Q: The target is Cupin type-2 domain-containing protein, from Pseudomonas, and the binder is a 72-residue minibinder.
Target sequence: MKPSMLTPLFTALIALALQGCSNSASTVAIERKVLLQSSASWDSTPYTHYPYAEPQLSVLKLKIPANTQLPWHRHAMPNAAYVLSGELTIESKESGQVRRVKQGEAVAEMVNITHRGVTGEEPVELIVFYAGSEGIPLSE
Starting binder sequence: SLDFFNLKALMETFGPPENILEMVEENYKGNEEVEEELEELKEELEEVGDDKELREEFVEVFQEFMEELAQQ

Backbone model:
Amino acid sequence: MKPSMLTPLFTALIALALQGCSNSASTVAIERKVLLQSSASWDSTPYTHYPYAEPQLSVLKLKIPANTQLPWHRHAMPNAAYVLSGELTIESKESGQVRRVKQGEAVAEMVNITHRGVTGEEPVELIVFYAGSEGIPLSE
Amino acid sequence: SLDFFNLKALMETFGPPENILEMVEENYKGNEEVEEELEELKEELEEVGDDKELREEFVEVFQEFMEELAQQ
């Protein structure tokens, strides 16, 4: 049976179709992922109000060494964190409750409750946002 | 970026020097030499109290101690 002109054309069409399917990469739409939306801190304590004083936003980037216990402290304003790398453990002094925050996760931080961050064997890098007020320190 | 041994950066982020002293104490528990020096610093901070000028002088002394810790 002699190979016909149709055989090469059919092969080319199959190859083109397969390439077309490979090249039909999904169209990228606007992607939306809710990392945090909360009216309460991670321990379920409700937030009350934003400060009534002149607003002053702060965004910090923190790099925390491995095997570190950060200072016990508290914040007077709503705040949130996002972990860029590593895993942060947050500990409440009064209750002893803990929250682990992994890379790519956000956390609703505590207001007027003494807490600290703790790192394990890996360093942690995070972003922290504070909905603060002029003249009020970020921590006490 | 946060430097564990940069006292002023730690204070801006985590509050007054009392908080930072407590952090160092917890992170160096079991190191008798550091614990002895920390006890001296705690006594000095108690004596300084709320006097702003003396607290600023204390912070400078505390920063020098933090720099010595970084050499260990």
The structures are modelled and the effects on binding are computed from them; no experiment has tested either. The first step combines p.Glu26Asp, p.Asn31Asp and p.Glu32Lys. In the binder, Glu26 sits in helix 2 and forms a salt bridge with the target's Arg116. Asn31, in a loop, and Glu32, in helix 3, have no steady target contact. What happens?

A: Together, the three substitutions are predicted to stabilize the complex, and all are carried forward. Asp26 keeps the salt bridge with the target's Arg116, presumably because it keeps the negative charge. Asp31 and Lys32 still have no steady target contact, so the contacts don't explain the gain.

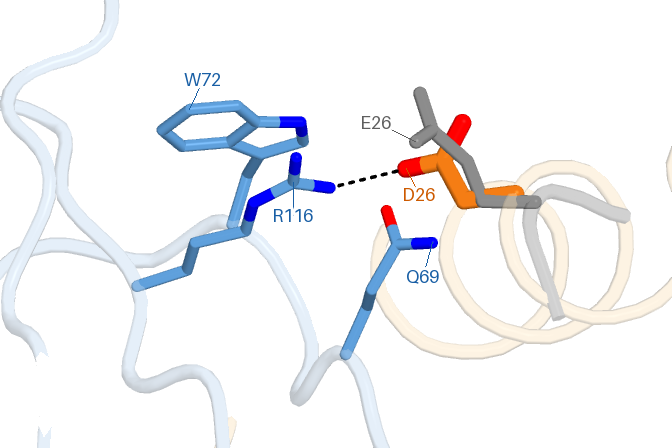
Close-up of p.Glu26Asp, with the old side chain in gray, the new one in orange and the target's Gln69, Trp72 and Arg116 in blue. In every panel, a dashed line is a polar contact in that particular model; some don't hold up in repeat predictions, and the text doesn't count them.

Q: Next come p.Ser1Leu, p.Phe14Ile and p.Glu22Asp. Ser1, in the opening loop, packs against the target's Lys63. Phe14, in helix 1, packs on the target's Leu70, Pro71 and His73. Glu22, in helix 2, lies on the target's Trp72 and forms a salt bridge with its Lys93. How does this trio fare?

A: It is predicted to destabilize the complex strongly, so the best design so far stays as it was. The model finds no reliable placement for the variant, and its new contacts can't be read. One likely factor is that isoleucine lacks the aromatic ring of Phe14, but the three substitutions can't be separated.

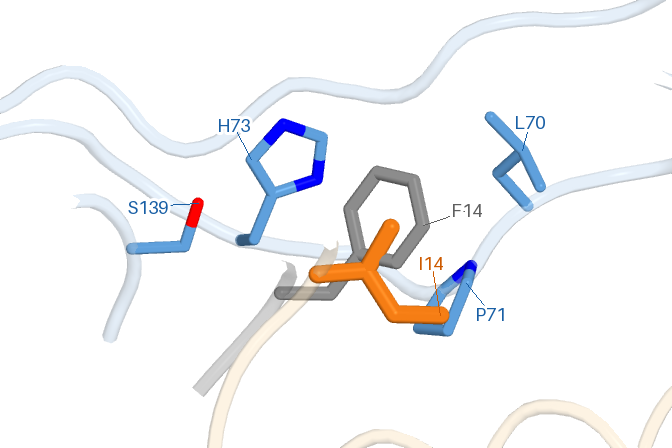
Close-up of p.Phe14Ile beside the target's Leu70, Pro71, His73 and Ser139.

Q: What about p.Asn19Ser, p.Glu22Lys and p.Asp26Leu, all in helix 2? The side chain of Asn19 hydrogen-bonds to the backbone of the target's Trp72 and Glu140. Glu22 has its contacts with the target's Trp72 and Lys93, and Asp26 its salt bridge with Arg116.

A: A strong destabilization of the complex is predicted, and none of the three is kept. Again no dependable pose emerges. Lys22 would probably repel the target's Lys93, since both are positively charged, though the other two changes may matter as much.

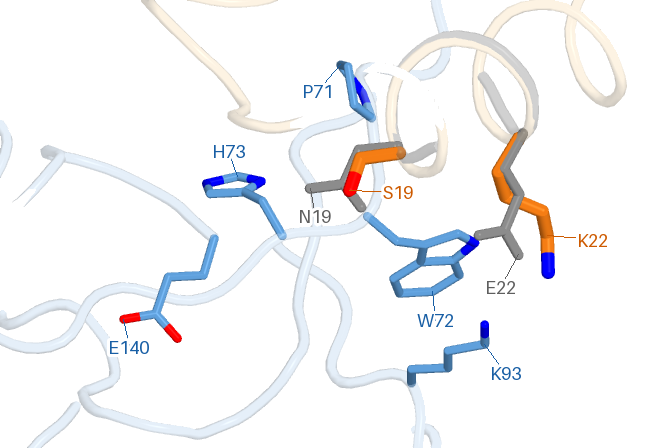
Close-up of p.Asn19Ser and p.Glu22Lys, laid onto the earlier design's pose, with the target's Pro71, Trp72, His73, Lys93 and Glu140.

Q: The next step pairs p.Phe14Trp with p.Glu22Leu and p.Met23Leu. Phe14 packs on the target's Leu70, Pro71 and His73. Glu22 touches Trp72 and pairs with Lys93. Met23, its neighbour in helix 2, packs on the target's Leu70 and Pro71. Does a larger aromatic ring at position 14 work?

A: Not in this company: the trio is predicted to destabilize the complex strongly, and the best design so far is unchanged. The binder's position is too uncertain to assign new contacts. Leu22 has no charge to offer the target's Lys93, which may contribute, while the effect of Trp14 alone remains unknown.

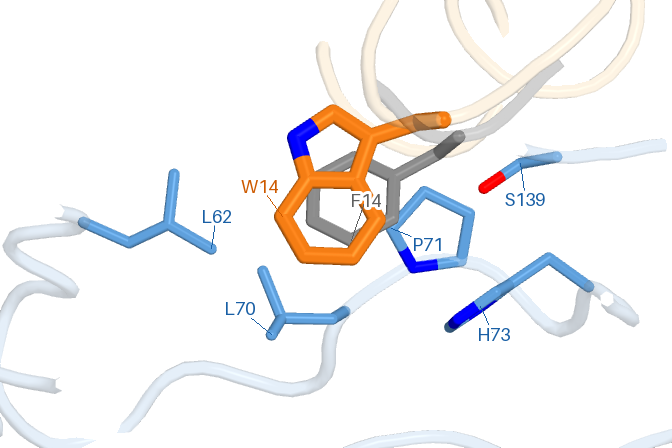
Close-up of p.Phe14Trp near the target's Leu62, Leu70, Pro71, His73 and Ser139.

Q: Now p.Leu2Ala, p.Glu12Thr and p.Glu22Arg. Leu2, in the opening loop, shares a backbone-to-backbone hydrogen bond with the target's Lys63. Glu12, in helix 1, only grazes the target's Leu138. Glu22 holds its place on Trp72 and its salt bridge with Lys93.

A: The combination is predicted to destabilize the complex, plainly rather than drastically, and is dropped. Ala2 has no steady target contact, Thr12 still just grazes Leu138, and Arg22 merely brushes Trp72. The binder's Phe4 gains packing on the target's Pro65, evidently not enough to compensate. A likely reason is charge: Arg22 can't form a salt bridge with the target's positive Lys93.

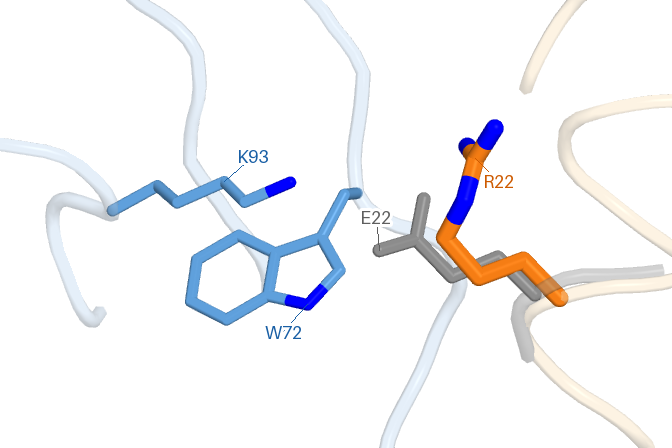
Close-up of p.Glu22Arg beside the target's Trp72 and Lys93.

Q: How about p.Phe14Leu, p.Asn19Asp and p.Met23Gln? Phe14 packs on the target's Leu70, Pro71 and His73, and Met23 shares the first two of those. Asn19 uses its side chain to hydrogen-bond to the backbone of Trp72 and Glu140.

A: This set is predicted to destabilize the complex by a large margin, and the best design so far stands. No trustworthy arrangement of the variant appears. Gln23 probably suits the greasy patch of Leu70 and Pro71 less well than methionine because it is polar, but the three effects are entangled.

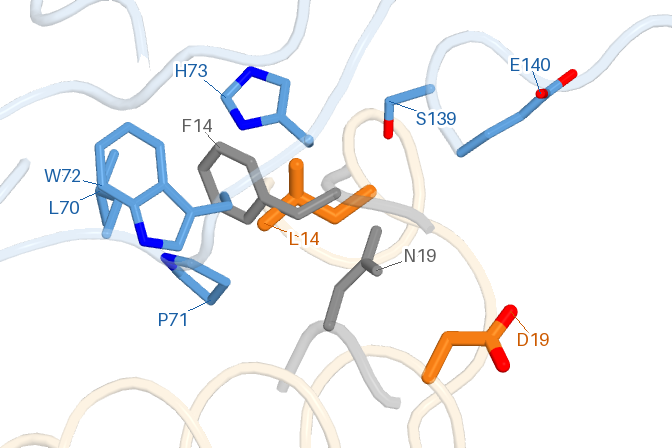
Close-up of p.Phe14Leu and p.Asn19Asp with the target's Leu70, Pro71, Trp72, His73, Ser139 and Glu140.

Q: Consider p.Leu2Glu, p.Phe14Tyr and p.Gly15Val. Leu2 has its backbone hydrogen bond with the target's Lys63, and Phe14 its packing on Leu70, Pro71 and His73. Gly15, in the loop after helix 1, lightly touches the target's Ser139 and Glu140.

A: The complex is again predicted to be strongly destabilized, and nothing is carried forward. The modelled pose is too unsure to show what the new residues touch. Tyr14 keeps an aromatic ring but adds a polar hydroxyl, which may fit poorly where Phe14 packs. Val15 is also bulkier than glycine, so the blame can't be assigned.

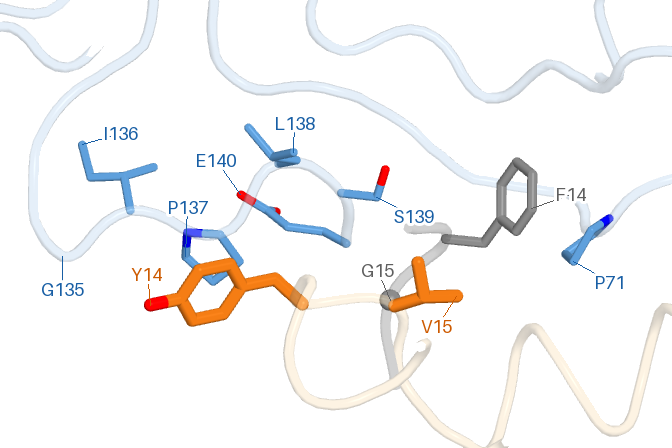
Close-up of p.Phe14Tyr and p.Gly15Val, laid onto the earlier design's pose, with the target's Pro71, Gly135, Ile136, Pro137, Leu138, Ser139 and Glu140.

Q: The following step has p.Leu2Tyr, p.Thr13Leu and p.Met23Phe. Leu2 bonds through its backbone to the target's Lys63. Thr13, in helix 1, packs on the target's Leu62, and its backbone hydrogen-bonds to Ser139. Met23 packs on Leu70 and Pro71.

A: These substitutions are predicted to destabilize the complex to a plain degree, so the previous design is retained. Phe23 still packs on the target's Leu70 and Pro71, as another greasy side chain might. Leu13 keeps the backbone bond to Ser139 but loses Leu62, while Tyr2 only skims Lys63, Pro65 and Leu70. The binder's Asn27 also loses its packing on the target's Gln69 and its hydrogen bond to that residue's backbone.

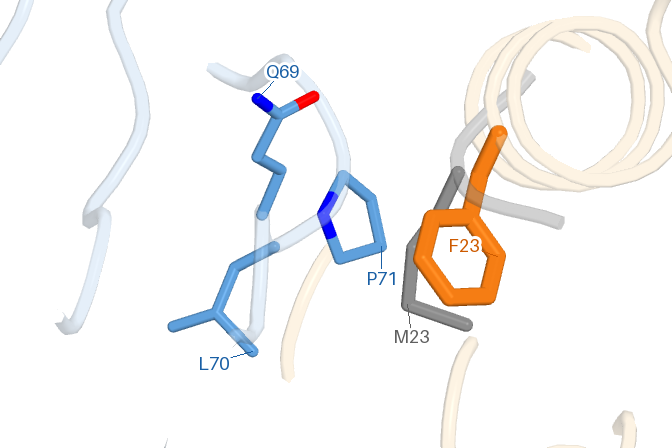
Close-up of p.Met23Phe beside the target's Gln69, Leu70 and Pro71.

Q: Next are p.Glu12Pro, p.Thr13Glu and p.Glu22Val. Glu12 barely meets the target's Leu138. Thr13 packs on Leu62 and bonds to Ser139 through its backbone, and Glu22 engages Trp72 and Lys93.

A: The prediction is a strong destabilization of the complex, and all three are discarded. The model can't place this variant with any confidence. Glu13 would bring a charge to the neighbourhood of the target's greasy Leu62, a plausible handicap, though Pro12 and Val22 could be equally responsible.

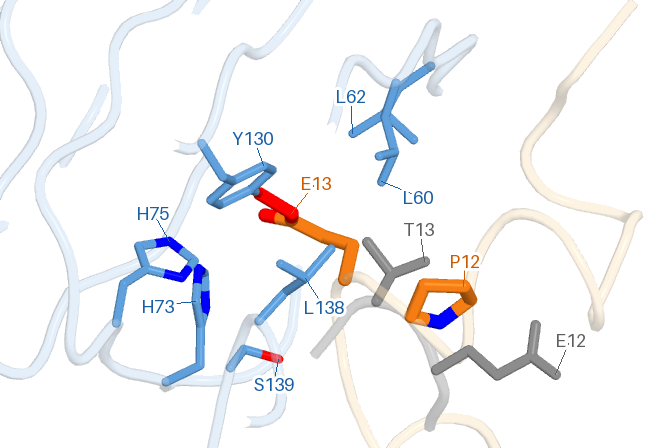
Close-up of p.Thr13Glu and p.Glu12Pro with the target's Leu60, Leu62, His73, His75, Tyr130, Leu138 and Ser139.

Q: Suppose the step is p.Leu2Thr, p.Thr13Phe and p.Glu22Asp. The residues being replaced supply a backbone bond to the target's Lys63 (Leu2), packing on Leu62 plus a backbone bond to Ser139 (Thr13), and contacts with Trp72 and Lys93 (Glu22).

A: It is predicted to destabilize the complex strongly, leaving the best design so far in place. Here the contacts can be read. Phe13 packs on both Leu60 and Leu62 of the target and keeps the backbone bond to Ser139. Thr2 and Asp22, however, have no steady target contact. Asp22 has the same charge as glutamate but is shorter, which probably leaves it out of reach of Lys93.

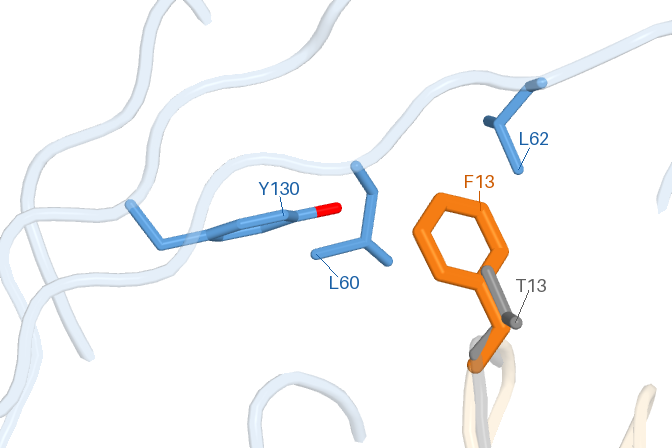
Close-up of p.Thr13Phe beside the target's Leu60, Leu62 and Tyr130.

Q: What follows from p.Glu12Gln, p.Phe14Ile and p.Glu22Asp? Glu12 grazes the target's Leu138, Phe14 packs on Leu70, Pro71 and His73, and Glu22 touches Trp72 and pairs with Lys93.

A: A large destabilization of the complex is predicted, and the three are abandoned. The variant has no well-defined pose. Ile14 and Asp22 also appeared together in the second step, with a similar result. Losing the ring at 14 and length at 22 may both hurt, but the pair has not been split.

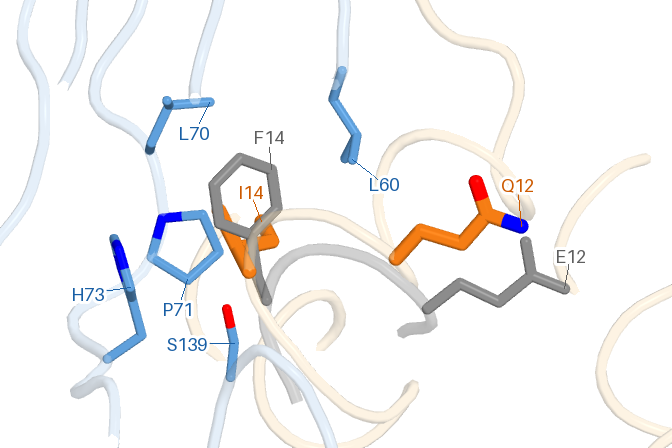
Close-up of p.Phe14Ile and p.Glu12Gln with the target's Leu60, Leu70, Pro71, His73 and Ser139.

Q: Now p.Leu2Ile, p.Glu22Ala and p.Asp26Ser. Leu2 provides the backbone bond to the target's Lys63. Glu22 and Asp26 provide the salt bridges to Lys93 and Arg116, and Glu22 also packs on Trp72.

A: This step is predicted to destabilize the complex plainly, and the best design so far persists. Ile2 only brushes the target's Lys61, Leu62 and Lys63. Ala22 has no steady target contact, and Ser26 hydrogen-bonds to Gln69 instead of pairing with Arg116. Neither alanine nor serine carries a charge, so both salt bridges vanish, a likely part of the loss.

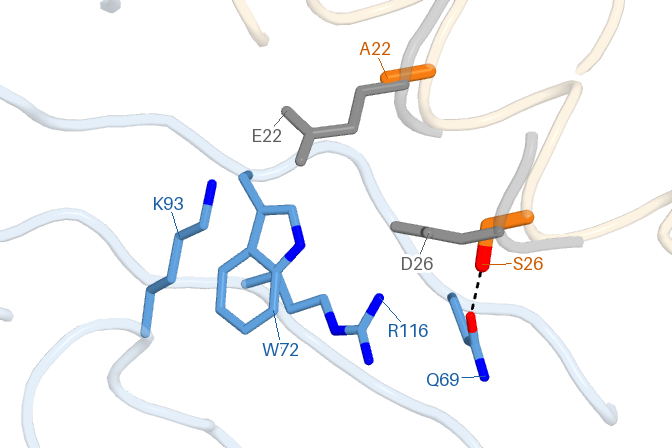
Close-up of p.Asp26Ser and p.Glu22Ala near the target's Gln69, Trp72, Lys93 and Arg116.

Q: And p.Phe4Tyr, p.Phe14Leu and p.Met23Gln? Phe4, in the opening loop, packs on the target's Thr68. Phe14 covers Leu70, Pro71 and His73, and Met23 covers Leu70 and Pro71.

A: Strong destabilization of the complex is predicted, and no substitution survives. The binder's placement is unreliable once more. Leu14 is smaller than phenylalanine and has no ring, which may weaken the packing. Leu14 and Gln23 were also together in the sixth step, so their shares remain unknown.

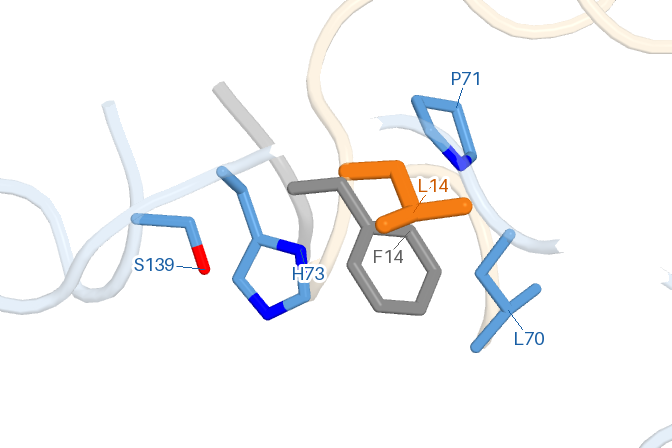
Close-up of p.Phe14Leu with the target's Leu70, Pro71, His73 and Ser139.

Q: Then p.Phe4Met, p.Glu37Ala and p.Glu44Ala. Phe4 packs on the target's Thr68, while Glu37 and Glu44, both in helix 3, have no steady target contact.

A: The stability of the complex is predicted to stay about the same, and the design is not adopted. Met4 packs on the target's Pro65 and Leu70 as well as Thr68, perhaps because it is a greasy side chain among partly greasy neighbours. Ala37 and Ala44 remain without target contacts. Why the added packing brings no net gain isn't clear from the contacts.

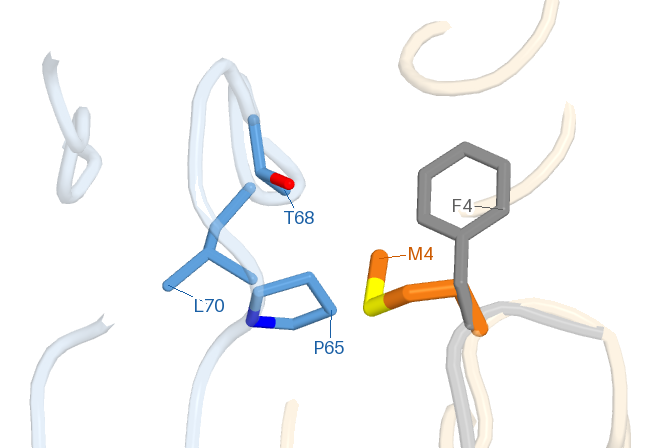
Close-up of p.Phe4Met beside the target's Pro65, Thr68 and Leu70.

Q: The next trio is p.Ser1His, p.Leu2Glu and p.Phe14Ile. Ser1 packs on the target's Lys63, Leu2 bonds to the same residue backbone to backbone, and Phe14 packs on Leu70, Pro71 and His73.

A: It is predicted to destabilize the complex strongly, and the best design so far holds. No firm pose is available. Ile14 again lacks the aromatic ring, a possible cause. This time Glu22 is intact, so a loss this large doesn't require a change there, though His1 and Glu2 may contribute.

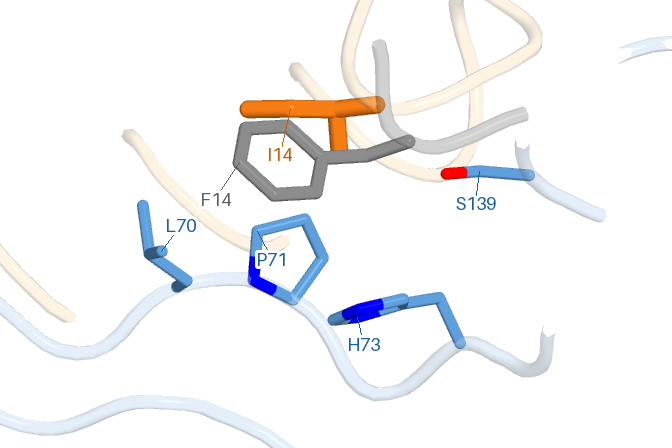
Close-up of p.Phe14Ile near the target's Leu70, Pro71, His73 and Ser139.

Q: What if p.Phe4Met is combined with p.Ala9Pro and p.Glu40Val? Phe4 packs on the target's Thr68. Ala9, in helix 1, and Glu40, in helix 3, have no steady target contact.

A: The combination is predicted to stabilize the complex plainly, and all three substitutions are carried forward. Met4 packs on the target's Pro65, Thr68 and Leu70, while the binder's Asn27 loses its packing on Gln69. Pro9 and Val40 touch nothing steadily. Since Met4 came with no net gain in the fourteenth step, its new contacts alone don't explain this result.

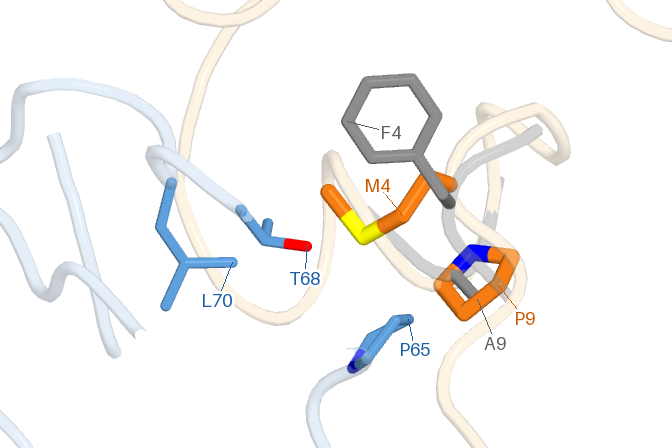
Close-up of p.Phe4Met and p.Ala9Pro with the target's Pro65, Thr68 and Leu70.

Q: From that design, take p.Ser1Asn, p.Met4Phe and p.Ile20Ala. Ser1 now just grazes the target's Lys63 and Pro65. Met4 packs on Pro65, Thr68 and Leu70, and Ile20, in helix 2, packs on Pro71.

A: The trio is predicted to destabilize the complex plainly, so Ser1, Met4 and Ile20 stay. Phe4 packs only on the target's Thr68, Ala20 barely reaches Pro71, and Asn1 grazes Lys63 alone. The binder's Leu2 gains packing on Leu62. Alanine's small size probably explains the weaker contact at Pro71, but the overall loss is shared among three changes.

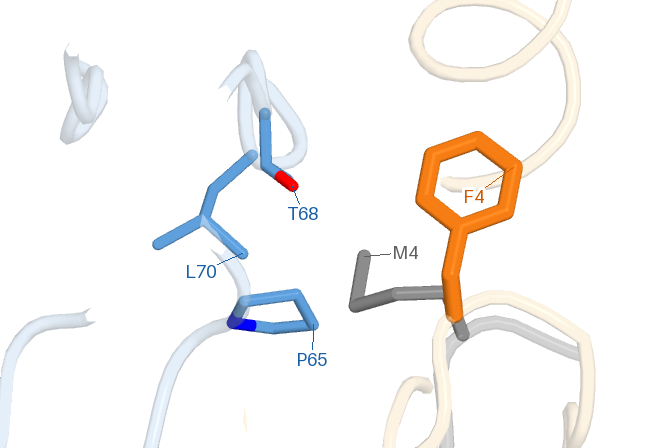
Close-up of p.Met4Phe beside the target's Pro65, Thr68 and Leu70.

Q: Consider p.Glu12Pro, p.Gly15Gln and p.Glu22Thr. Glu12 now has no steady target contact. Gly15 lightly touches the target's Ser139 and Glu140, and Glu22 packs on Trp72 and pairs with Lys93.

A: A strong destabilization of the complex is predicted, and none is kept. The model settles on no convincing pose. Thr22 is uncharged and can't replace the salt bridge to the target's Lys93, a likely contributor alongside whatever Pro12 and Gln15 do.

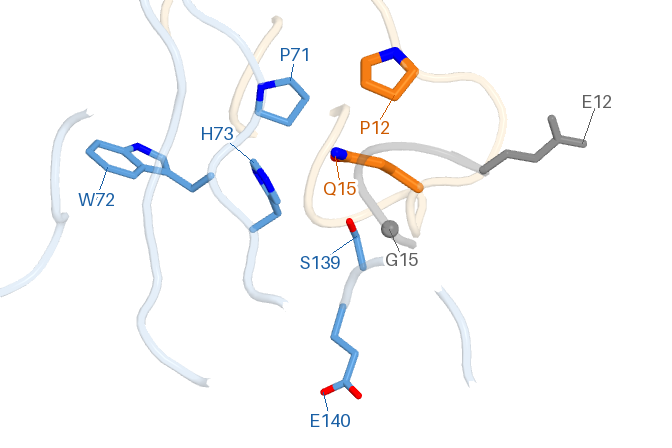
Close-up of p.Gly15Gln and p.Glu12Pro, laid onto the earlier design's pose, with the target's Pro71, Trp72, His73, Ser139 and Glu140.

Q: Which design is best overall, and what does it carry?

A: The best is the design from the sixteenth step, with p.Phe4Met, p.Ala9Pro, p.Glu26Asp, p.Asn31Asp, p.Glu32Lys and p.Glu40Val. Its complex is predicted to be far more stable than the starting one.
Final binder sequence: SLDMFNLKPLMETFGPPENILEMVEDNYKGDKEVEEELEVLKEELEEVGDDKELREEFVEVFQEFMEELAQQ

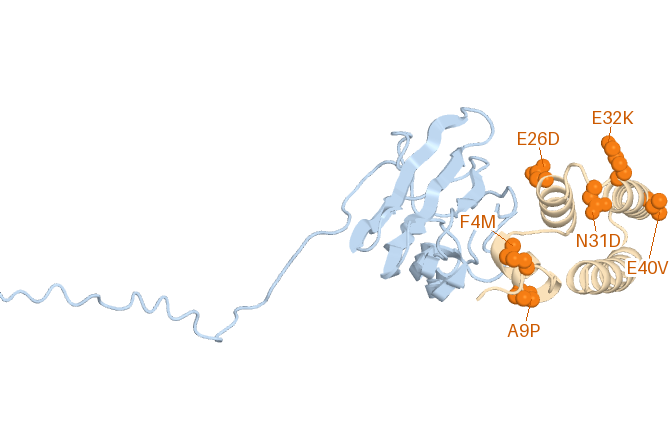
The whole final complex, with the target in pale blue, the binder in pale orange and the side chains that differ from the start as orange spheres.

Q: What, then, does this target want from a binder?

A: The predictions favor a greasy centre flanked by negative charges. Phe14 and Met23 cover the target's Leu70 and Pro71, with Phe14 also on His73 and Ile20 on Pro71. Every set that replaces Phe14, whether with isoleucine, leucine, tryptophan or tyrosine, is predicted to be strongly destabilizing, so phenylalanine is the one to keep. At 23, phenylalanine preserves the contacts, while sets with glutamine or leucine fare worse.

Position 22 favors glutamate, long enough and negative enough for Lys93 while resting on Trp72; no set that changes it improves the prediction. Position 26 favors a negative charge for Arg116, from aspartate or glutamate. Asn19 is best kept for its side-chain bonds to the target's backbone, as both sets that alter it fail badly.

In the opening loop, methionine at 4 reaches more of the target than phenylalanine, though its benefit may depend on its partners. Leu2 is worth keeping for its backbone bond to Lys63, which is never seen after a substitution there. At 13, the backbone bond to Ser139 survives leucine and phenylalanine, yet neither set helps, so threonine remains the safer choice.

What to avoid is a positive charge at 22 facing Lys93, a polar glutamine at 23 and, more tentatively, proline at 12 or a larger residue at Gly15. Most of these changes were tried only in groups, so the individual lessons are inferences. Positions away from the target matter too: both predicted gains include such changes, for reasons the contacts don't show.